A phenylalanine sits on a strand near the end of the target chain, with a helix on one side and a run of glutamates just beyond. It marks the binding site on an ACT domain-containing protein from a Candidatus Bathyarchaeota archaeon, and the binder is a 118-residue nanobody.

Target sequence: MPKTYLIKIDDRGRILIPQAVRDLMGLRPQSETVGTYDSEKNVFTLMPARQGGNYVRIVFKISDQPGSLAKVANSLASSGINLVATSSTTLVPGKLAEWEVIADVDRNYPLGERLKGIAEDLRDIVFGFEAEEAMAES

Starting nanobody: EVQLVESGGGLVQAGGSLRLSCAASGFTFSHNFMGWYRQAPGKQRVVVASIYNNGGTFYPDSVKGRFTISRDNAKNTVYLQMNSLKPEDTAVYYCAKLSWSRSSGFHWGQGTQVTVSS

The two are predicted to dock like this:
Amino acid sequence: MPKTYLIKIDDRGRILIPQAVRDLMGLRPQSETVGTYDSEKNVFTLMPARQGGNYVRIVFKISDQPGSLAKVANSLASSGINLVATSSTTLVPGKLAEWEVIADVDRNYPLGERLKGIAEDLRDIVFGFEAEEAMAES
Amino acid sequence: EVQLVESGGGLVQAGGSLRLSCAASGFTFSHNFMGWYRQAPGKQRVVVASIYNNGGTFYPDSVKGRFTISRDNAKNTVYLQMNSLKPEDTAVYYCAKLSWSRSSGFHWGQGTQVTVSS
């Protein structure tokens, strides 16, 4: 059963994650987290970062048709791209959606070649993608 | 508009070295991943190096230990240092921004020819 917390943000923009939650998530002092903001739902999600992880942000432009997102997700998984967080936004109903993915990929992973292959295999669905490092705001 | 301009190619003897440069404009260079690809006559373009903005790199086994990718975000430039060159490294080398569209593929430069003589 999920447990709900009422948490205040201070004047420096900080929140205290409840100790019980930190224990369950395995968060310790100096632990790194991956934060993701979903603007459509207005939700910010935190999750533990894997030690030594290389987190990348990939933004796809895809067809807004039933099953499009699932096909791209399956292709990413089949290529060994470990999805950490996702967020989707409808840009033009029935035609165009934007799908943001946070993935944990090895530093030696050929990300560009794999994404190109996925996009070429799914040319009817994938209109474009951009990839960049997922970075904390300074 | 995204522009990528490769330079530094040429003719070199086997065992020699070359340094390729790619000047980038039309996008926020420091936020983007960059790569070098090569295409030998009649072959597909294949990756030879990629660089993340945090310094992480990828190399296929065929060039690992011989090629080094680097970037200078202040100059919007990505480099490929190629050492211990072999005749099989002969190709046109392309710089790429890891951004793809269905209509145009990756954003490629014009390419720079590297020829390694035996």

Every structure and every verdict on binding here is computed, not measured. Numbering runs sequentially along each chain and follows no antibody scheme. Each step makes replacements in the working design, the best nanobody so far.

Are Phe33Ile and Phe58Tyr, together, good or bad for binding? In the binder's CDR1 loop, Phe33 touches target Val56, Leu111, Ala131, Glu132 and Glu133, while Phe58 in CDR2 rests on target Asn108 and Pro110. Very good, by prediction, and the pair enters the working design.

Tyr58 keeps the same partners and Ile33 touches only Glu132. Binder His31 and Asn53 gain backbone hydrogen bonds to target Glu133, though binder Lys97 loses its salt bridge to target Glu130. A smaller residue at 33 may let the loops settle closer, but this step cannot separate the two replacements.

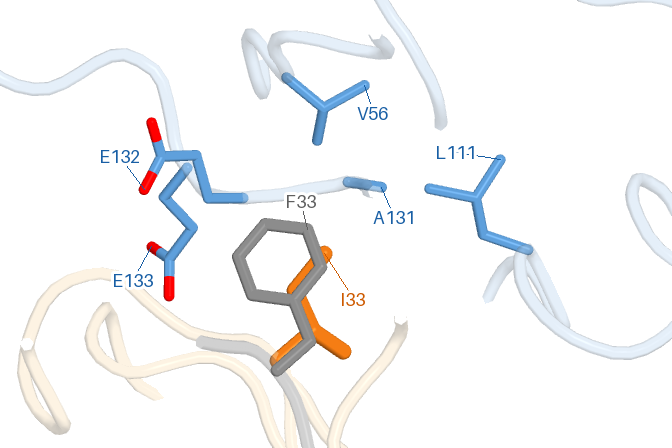
Phe33Ile near target Val56, Leu111 and Ala131 to Glu133, with the old side chain gray, the new one orange and target residues blue. These views use one predicted model apiece and draw its polar contacts as dashes; the discussion ignores those that don't recur across predictions.

What is the expected effect of Tyr52Phe with Ser99Met? Tyr52 in CDR2 lies against target Asn54, Arg107 and Glu133, and Ser99 in CDR3 grazes target Phe129 and Glu130. The pair is expected to diminish binding sharply and is dropped. No reliable bound structure emerges, so the cause could be the missing hydroxyl, the bulkier methionine or both.

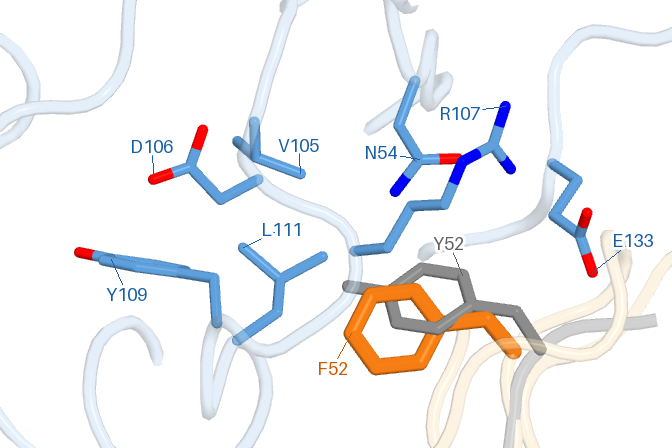
Tyr52Phe overlaid on the working design's pose, near target Asn54, Arg107, Tyr109 and Glu133.

What's the likely effect of Ser99Ala, which trims that same serine beside target Phe129 and Glu130? Likely no real change in predicted binding, so serine stays. Alanine rests against Glu130, and the tie suggests that the serine hydroxyl contributes little.

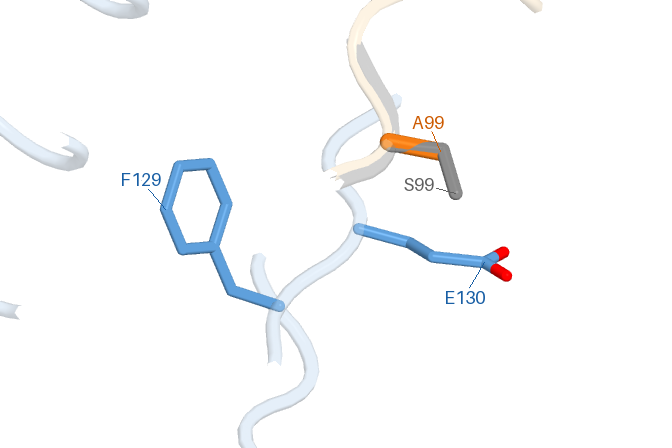
Ser99Ala beside target Phe129 and Glu130.

Does Leu98Thr leave the target bound more firmly? Leu98 in CDR3 contacts target Leu111, Gly112 and Ala131, and its backbone hydrogen-bonds to that of Ala131. No, far less firmly in the prediction, and leucine is kept. The variant has no dependable pose, but threonine is shorter and more polar, and probably covers this nonpolar patch poorly.

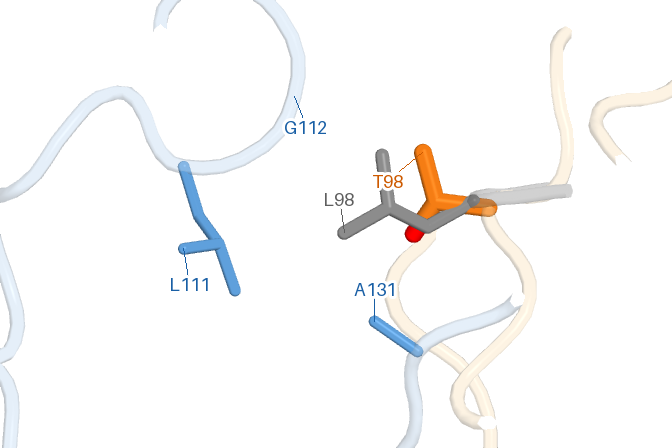
Leu98Thr overlaid on the working design's pose, near target Leu111, Gly112 and Ala131.

Do Gly56Gln and Phe106Pro weaken or strengthen the grip? Gly56 in CDR2 brushes target Arg107, and Phe106 in CDR3 lies on target Gly112, Lys116 and Phe129. They greatly weaken the predicted grip and are set aside. With no trustworthy complex to inspect, either could be responsible: proline removes a broad ring and constrains the backbone, while glutamine may not suit a loop shape that glycine allows.

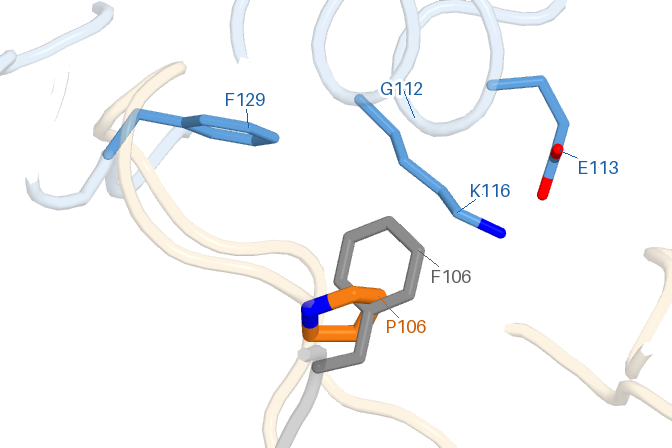
Phe106Pro overlaid on the working design's pose, near target Gly112, Lys116 and Phe129.

Should Phe106Met, replacing that same ring on target Gly112, Lys116 and Phe129, count as a gain of binding? No, it is predicted to be neutral, and phenylalanine stays. Methionine keeps only the Lys116 contact, which binder Trp100 loses, while new contacts appear elsewhere, including binder His31 with target Met135. A flexible hydrophobic chain seems an adequate substitute.

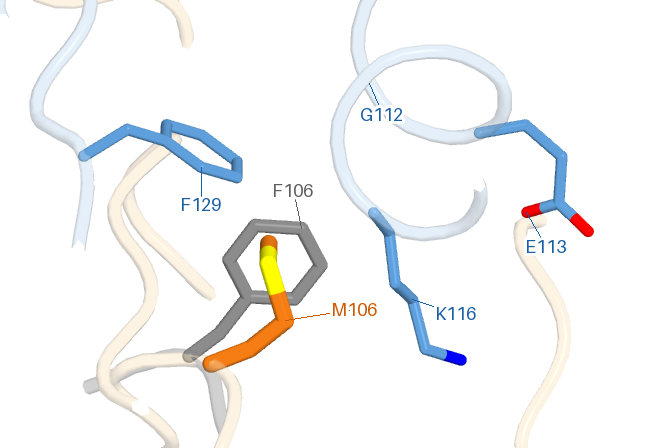
Phe106Met beside target Gly112, Glu113, Lys116 and Phe129.

Is Ser99Asp good or bad for binding? The serine makes only glancing contact with target Phe129 and Glu130. Very bad, the prediction says, and it is not kept. No convincing pose is found, but a negative charge beside Glu130 would plausibly be repelled. Even a position that contributes little can be costly to change.

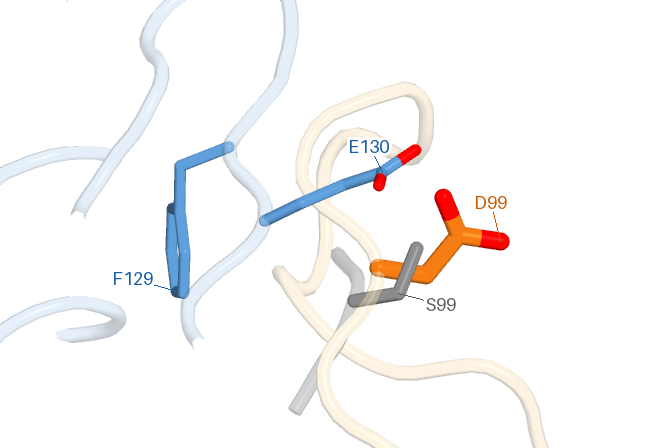
Ser99Asp overlaid on the working design's pose, near target Phe129 and Glu130.

What effect should we expect from Tyr52Thr, which removes the ring lying against target Asn54, Arg107 and Glu133? It is expected to diminish binding greatly, so tyrosine remains. The variant cannot be placed with confidence. Threonine has a hydroxyl too, but presumably lacks the reach to span these target residues.

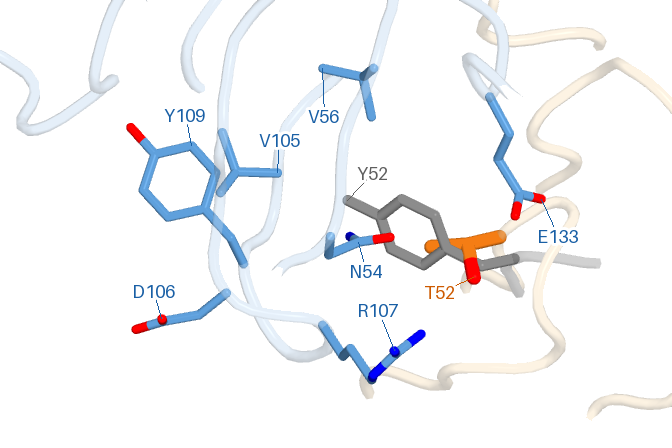
Tyr52Thr overlaid on the working design's pose, near target Asn54, Arg107, Tyr109 and Glu133.

What is Asn54Ser likely to do? The binder's Asn54, in CDR2, hydrogen-bonds to the target's own Asn54 and Arg107. Likely a gain in predicted binding, and it joins the working design.

Serine switches partners, bonding to target Glu133 through both backbone and side chain, and binder Arg102 adds a backbone hydrogen bond to target Arg123. The shorter polar side chain may fit better against the glutamate.

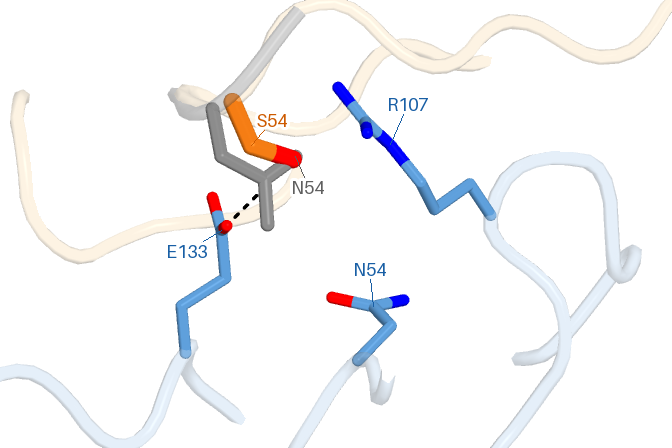
Binder Asn54Ser beside target Asn54, Arg107 and Glu133.

Is the target held more firmly after Leu98Ile? The leucine sits on target Leu111, Gly112 and Ala131, pairing backbones with Ala131. Yes, more firmly as modelled, and the replacement is carried forward.

Isoleucine keeps those contacts and also reaches target Phe129, although binder Arg102 loses its newly added bond. Isoleucine and threonine both branch next to the backbone, so their opposite results suggest that size and hydrophobicity matter here along with shape.

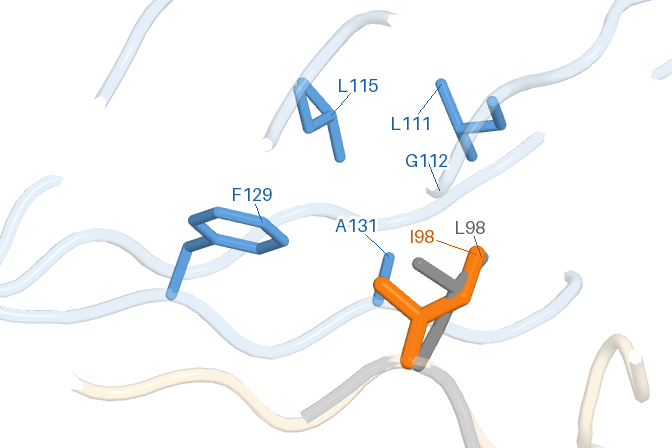
Leu98Ile among target Leu111, Gly112, Leu115, Phe129 and Ala131.

Does Asn53Val loosen or tighten the hold? Asn53 in CDR2 uses its backbone to hydrogen-bond to target Glu133. Neither: the computed hold is essentially unchanged, and asparagine stays. Valine keeps the bond and leans on Glu133, while binder Ile33 loses touch with that residue. The tolerance probably reflects a bond that needs no particular side chain.

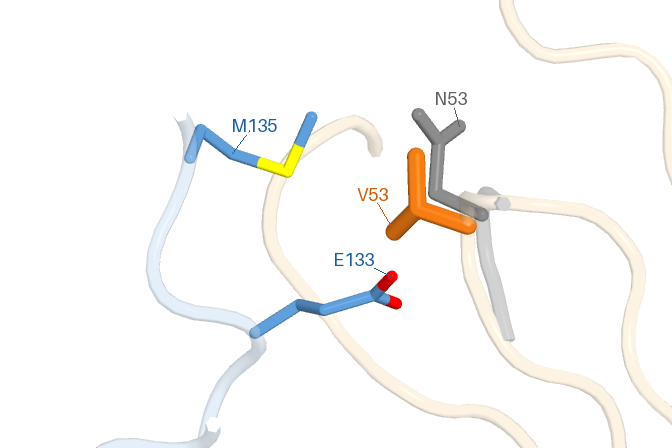
Asn53Val beside target Glu133 and Met135.

Is Ser50Ile a gain-of-binding variant? Ser50 in CDR2 only just reaches target Pro110. No, it is predicted to lose heavily and is discarded. There is no reliable pose to explain why, though a larger, branched side chain may crowd the target's loop.

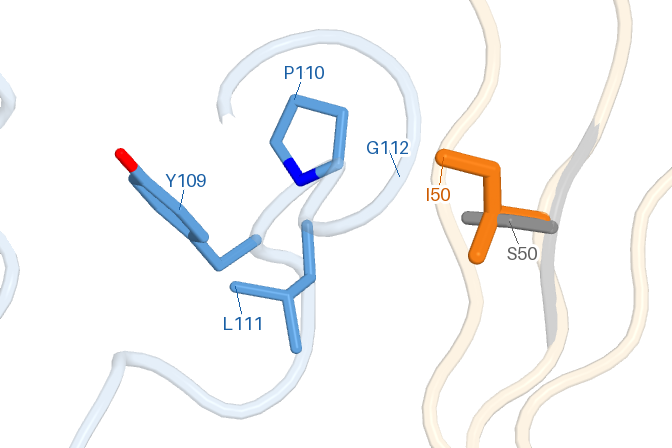
Ser50Ile overlaid on the working design's pose, near target Tyr109 to Gly112.

Good or bad for binding: His31Arg? His31 in CDR1 pairs its backbone with target Glu133 and touches target Met135. Neither good nor bad by prediction, so histidine remains. Arginine trades the Met135 contact for target Glu132 and preserves the backbone bond. The added positive charge brings no evident benefit, even among glutamates.

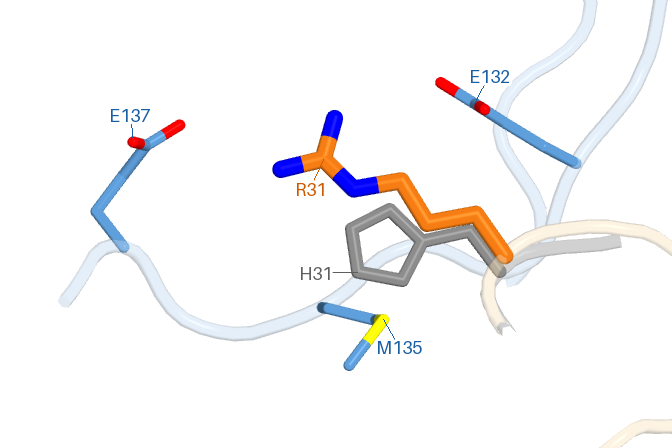
His31Arg beside target Glu132, Met135 and Glu137.

What is the expected effect of Tyr58Phe, which returns the ring on target Pro110 to its starting form? It is expected to have essentially no effect, and tyrosine stays. Phenylalanine makes the same contact, so the hydroxyl looks dispensable. This points to Phe33Ile as the main source of the first step's gain, although the design has changed since then.

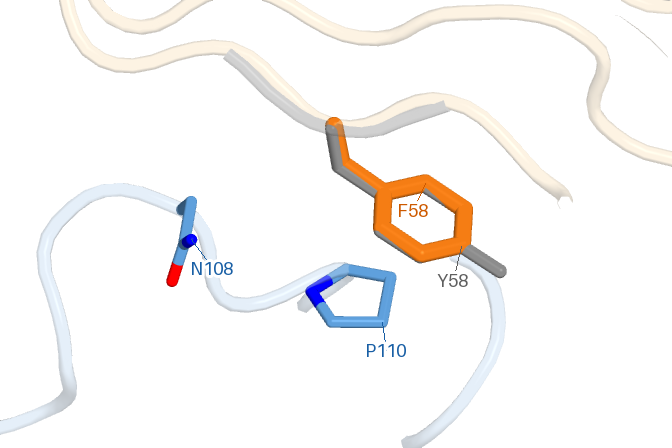
Tyr58Phe beside target Asn108 and Pro110.

What's the likely result of Ser101Arg, where CDR3 skims target Phe127 and Gly128? Likely no real change in computed binding, and serine is retained. Arginine engages those residues just as lightly, perhaps because it points away from the surface. Contacts gained by binder His31 and Arg102 bring no clear advantage.

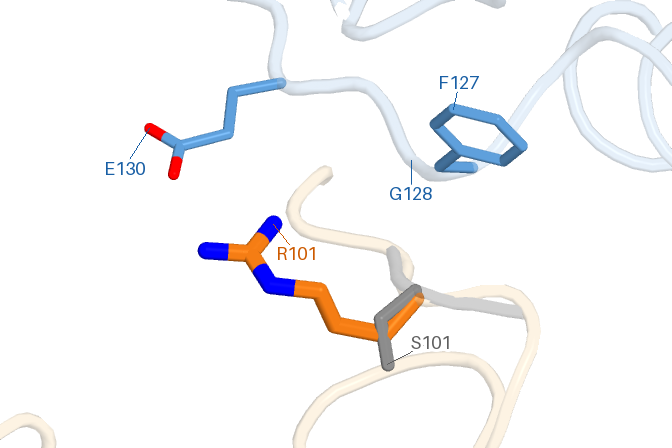
Ser101Arg beside target Phe127, Gly128 and Glu130.

Do His31Lys and Ile98Phe leave the target more firmly bound? His31 meets target Glu133 and Met135, while Ile98 covers target Leu111, Gly112, Phe129 and Ala131. No, much less firmly in the model, and neither is kept.

Lys31 loses the backbone bond to Glu133, and Phe98 retains only the Gly112 contact and the backbone bond to Ala131. Since arginine is tolerated at 31, an oversized ring at 98 is the likelier cause, but neither replacement is tested alone.

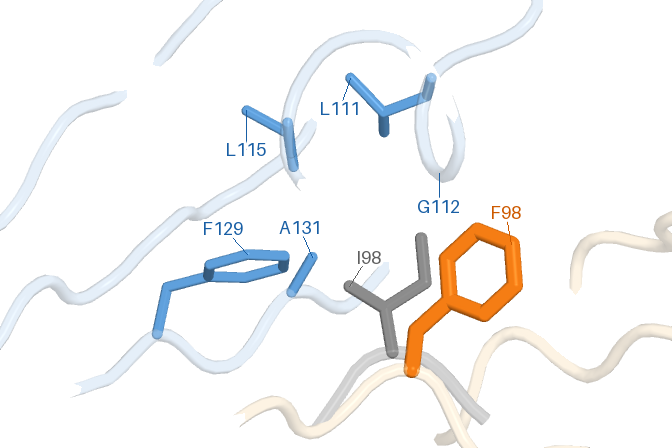
Ile98Phe among target Leu111, Gly112, Leu115, Phe129 and Ala131.

Does Arg102Asn weaken or strengthen the grip? Arg102 in CDR3 lies along target Arg123 and Phe127 and hydrogen-bonds to the backbone of each. It weakens the predicted grip, so arginine stays. Asparagine holds on to Phe127 but loses Arg123, probably because it is too short. A new hydrogen bond from binder Tyr37 to target Glu113 apparently does not compensate.

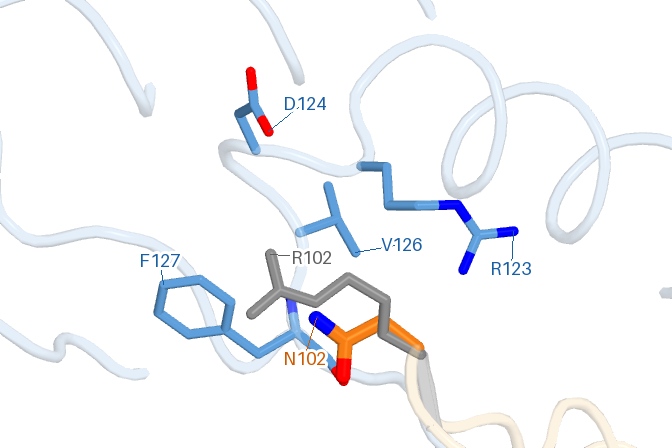
Arg102Asn beside target Arg123, Asp124, Val126 and Phe127.

The best design of the series carries Phe33Ile, Asn54Ser, Phe58Tyr and Leu98Ile. It ranks far above the start in predicted binding, and its interface is modelled with confidence.

Final nanobody: EVQLVESGGGLVQAGGSLRLSCAASGFTFSHNIMGWYRQAPGKQRVVVASIYNSGGTYYPDSVKGRFTISRDNAKNTVYLQMNSLKPEDTAVYYCAKISWSRSSGFHWGQGTQVTVSS

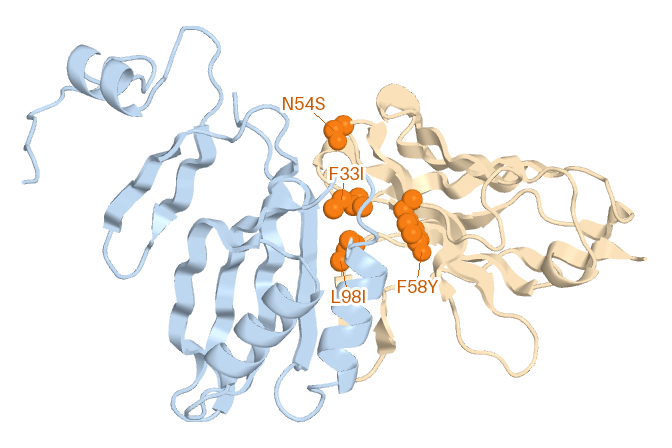
The whole final complex, with the target pale blue, the binder pale orange and the side chains that differ from the start as orange spheres.

For this target, the predictions favor a binder that pairs its backbone with the target's strand: binder residues 102, 100, 98 and 31 bond to target Phe127, Phe129, Ala131 and Glu133, respectively. Hydrophobic CDR3 side chains cover target Phe129 and the neighboring helix, with isoleucine the best tried at 98, phenylalanine or methionine at 106, and a tryptophan, never varied, at 100. The long arginine at 102 extends the interface to target Arg123.

Around target Glu133, the predictions favor tyrosine at binder position 52, serine at 54 and probably isoleucine over phenylalanine at 33, with some freedom at 31, 53, 58 and 101. They argue against threonine at 52 or 98, a shorter side chain at 102, bulk at 50 and probably at 98, and a negative charge at 99 beside target Glu130.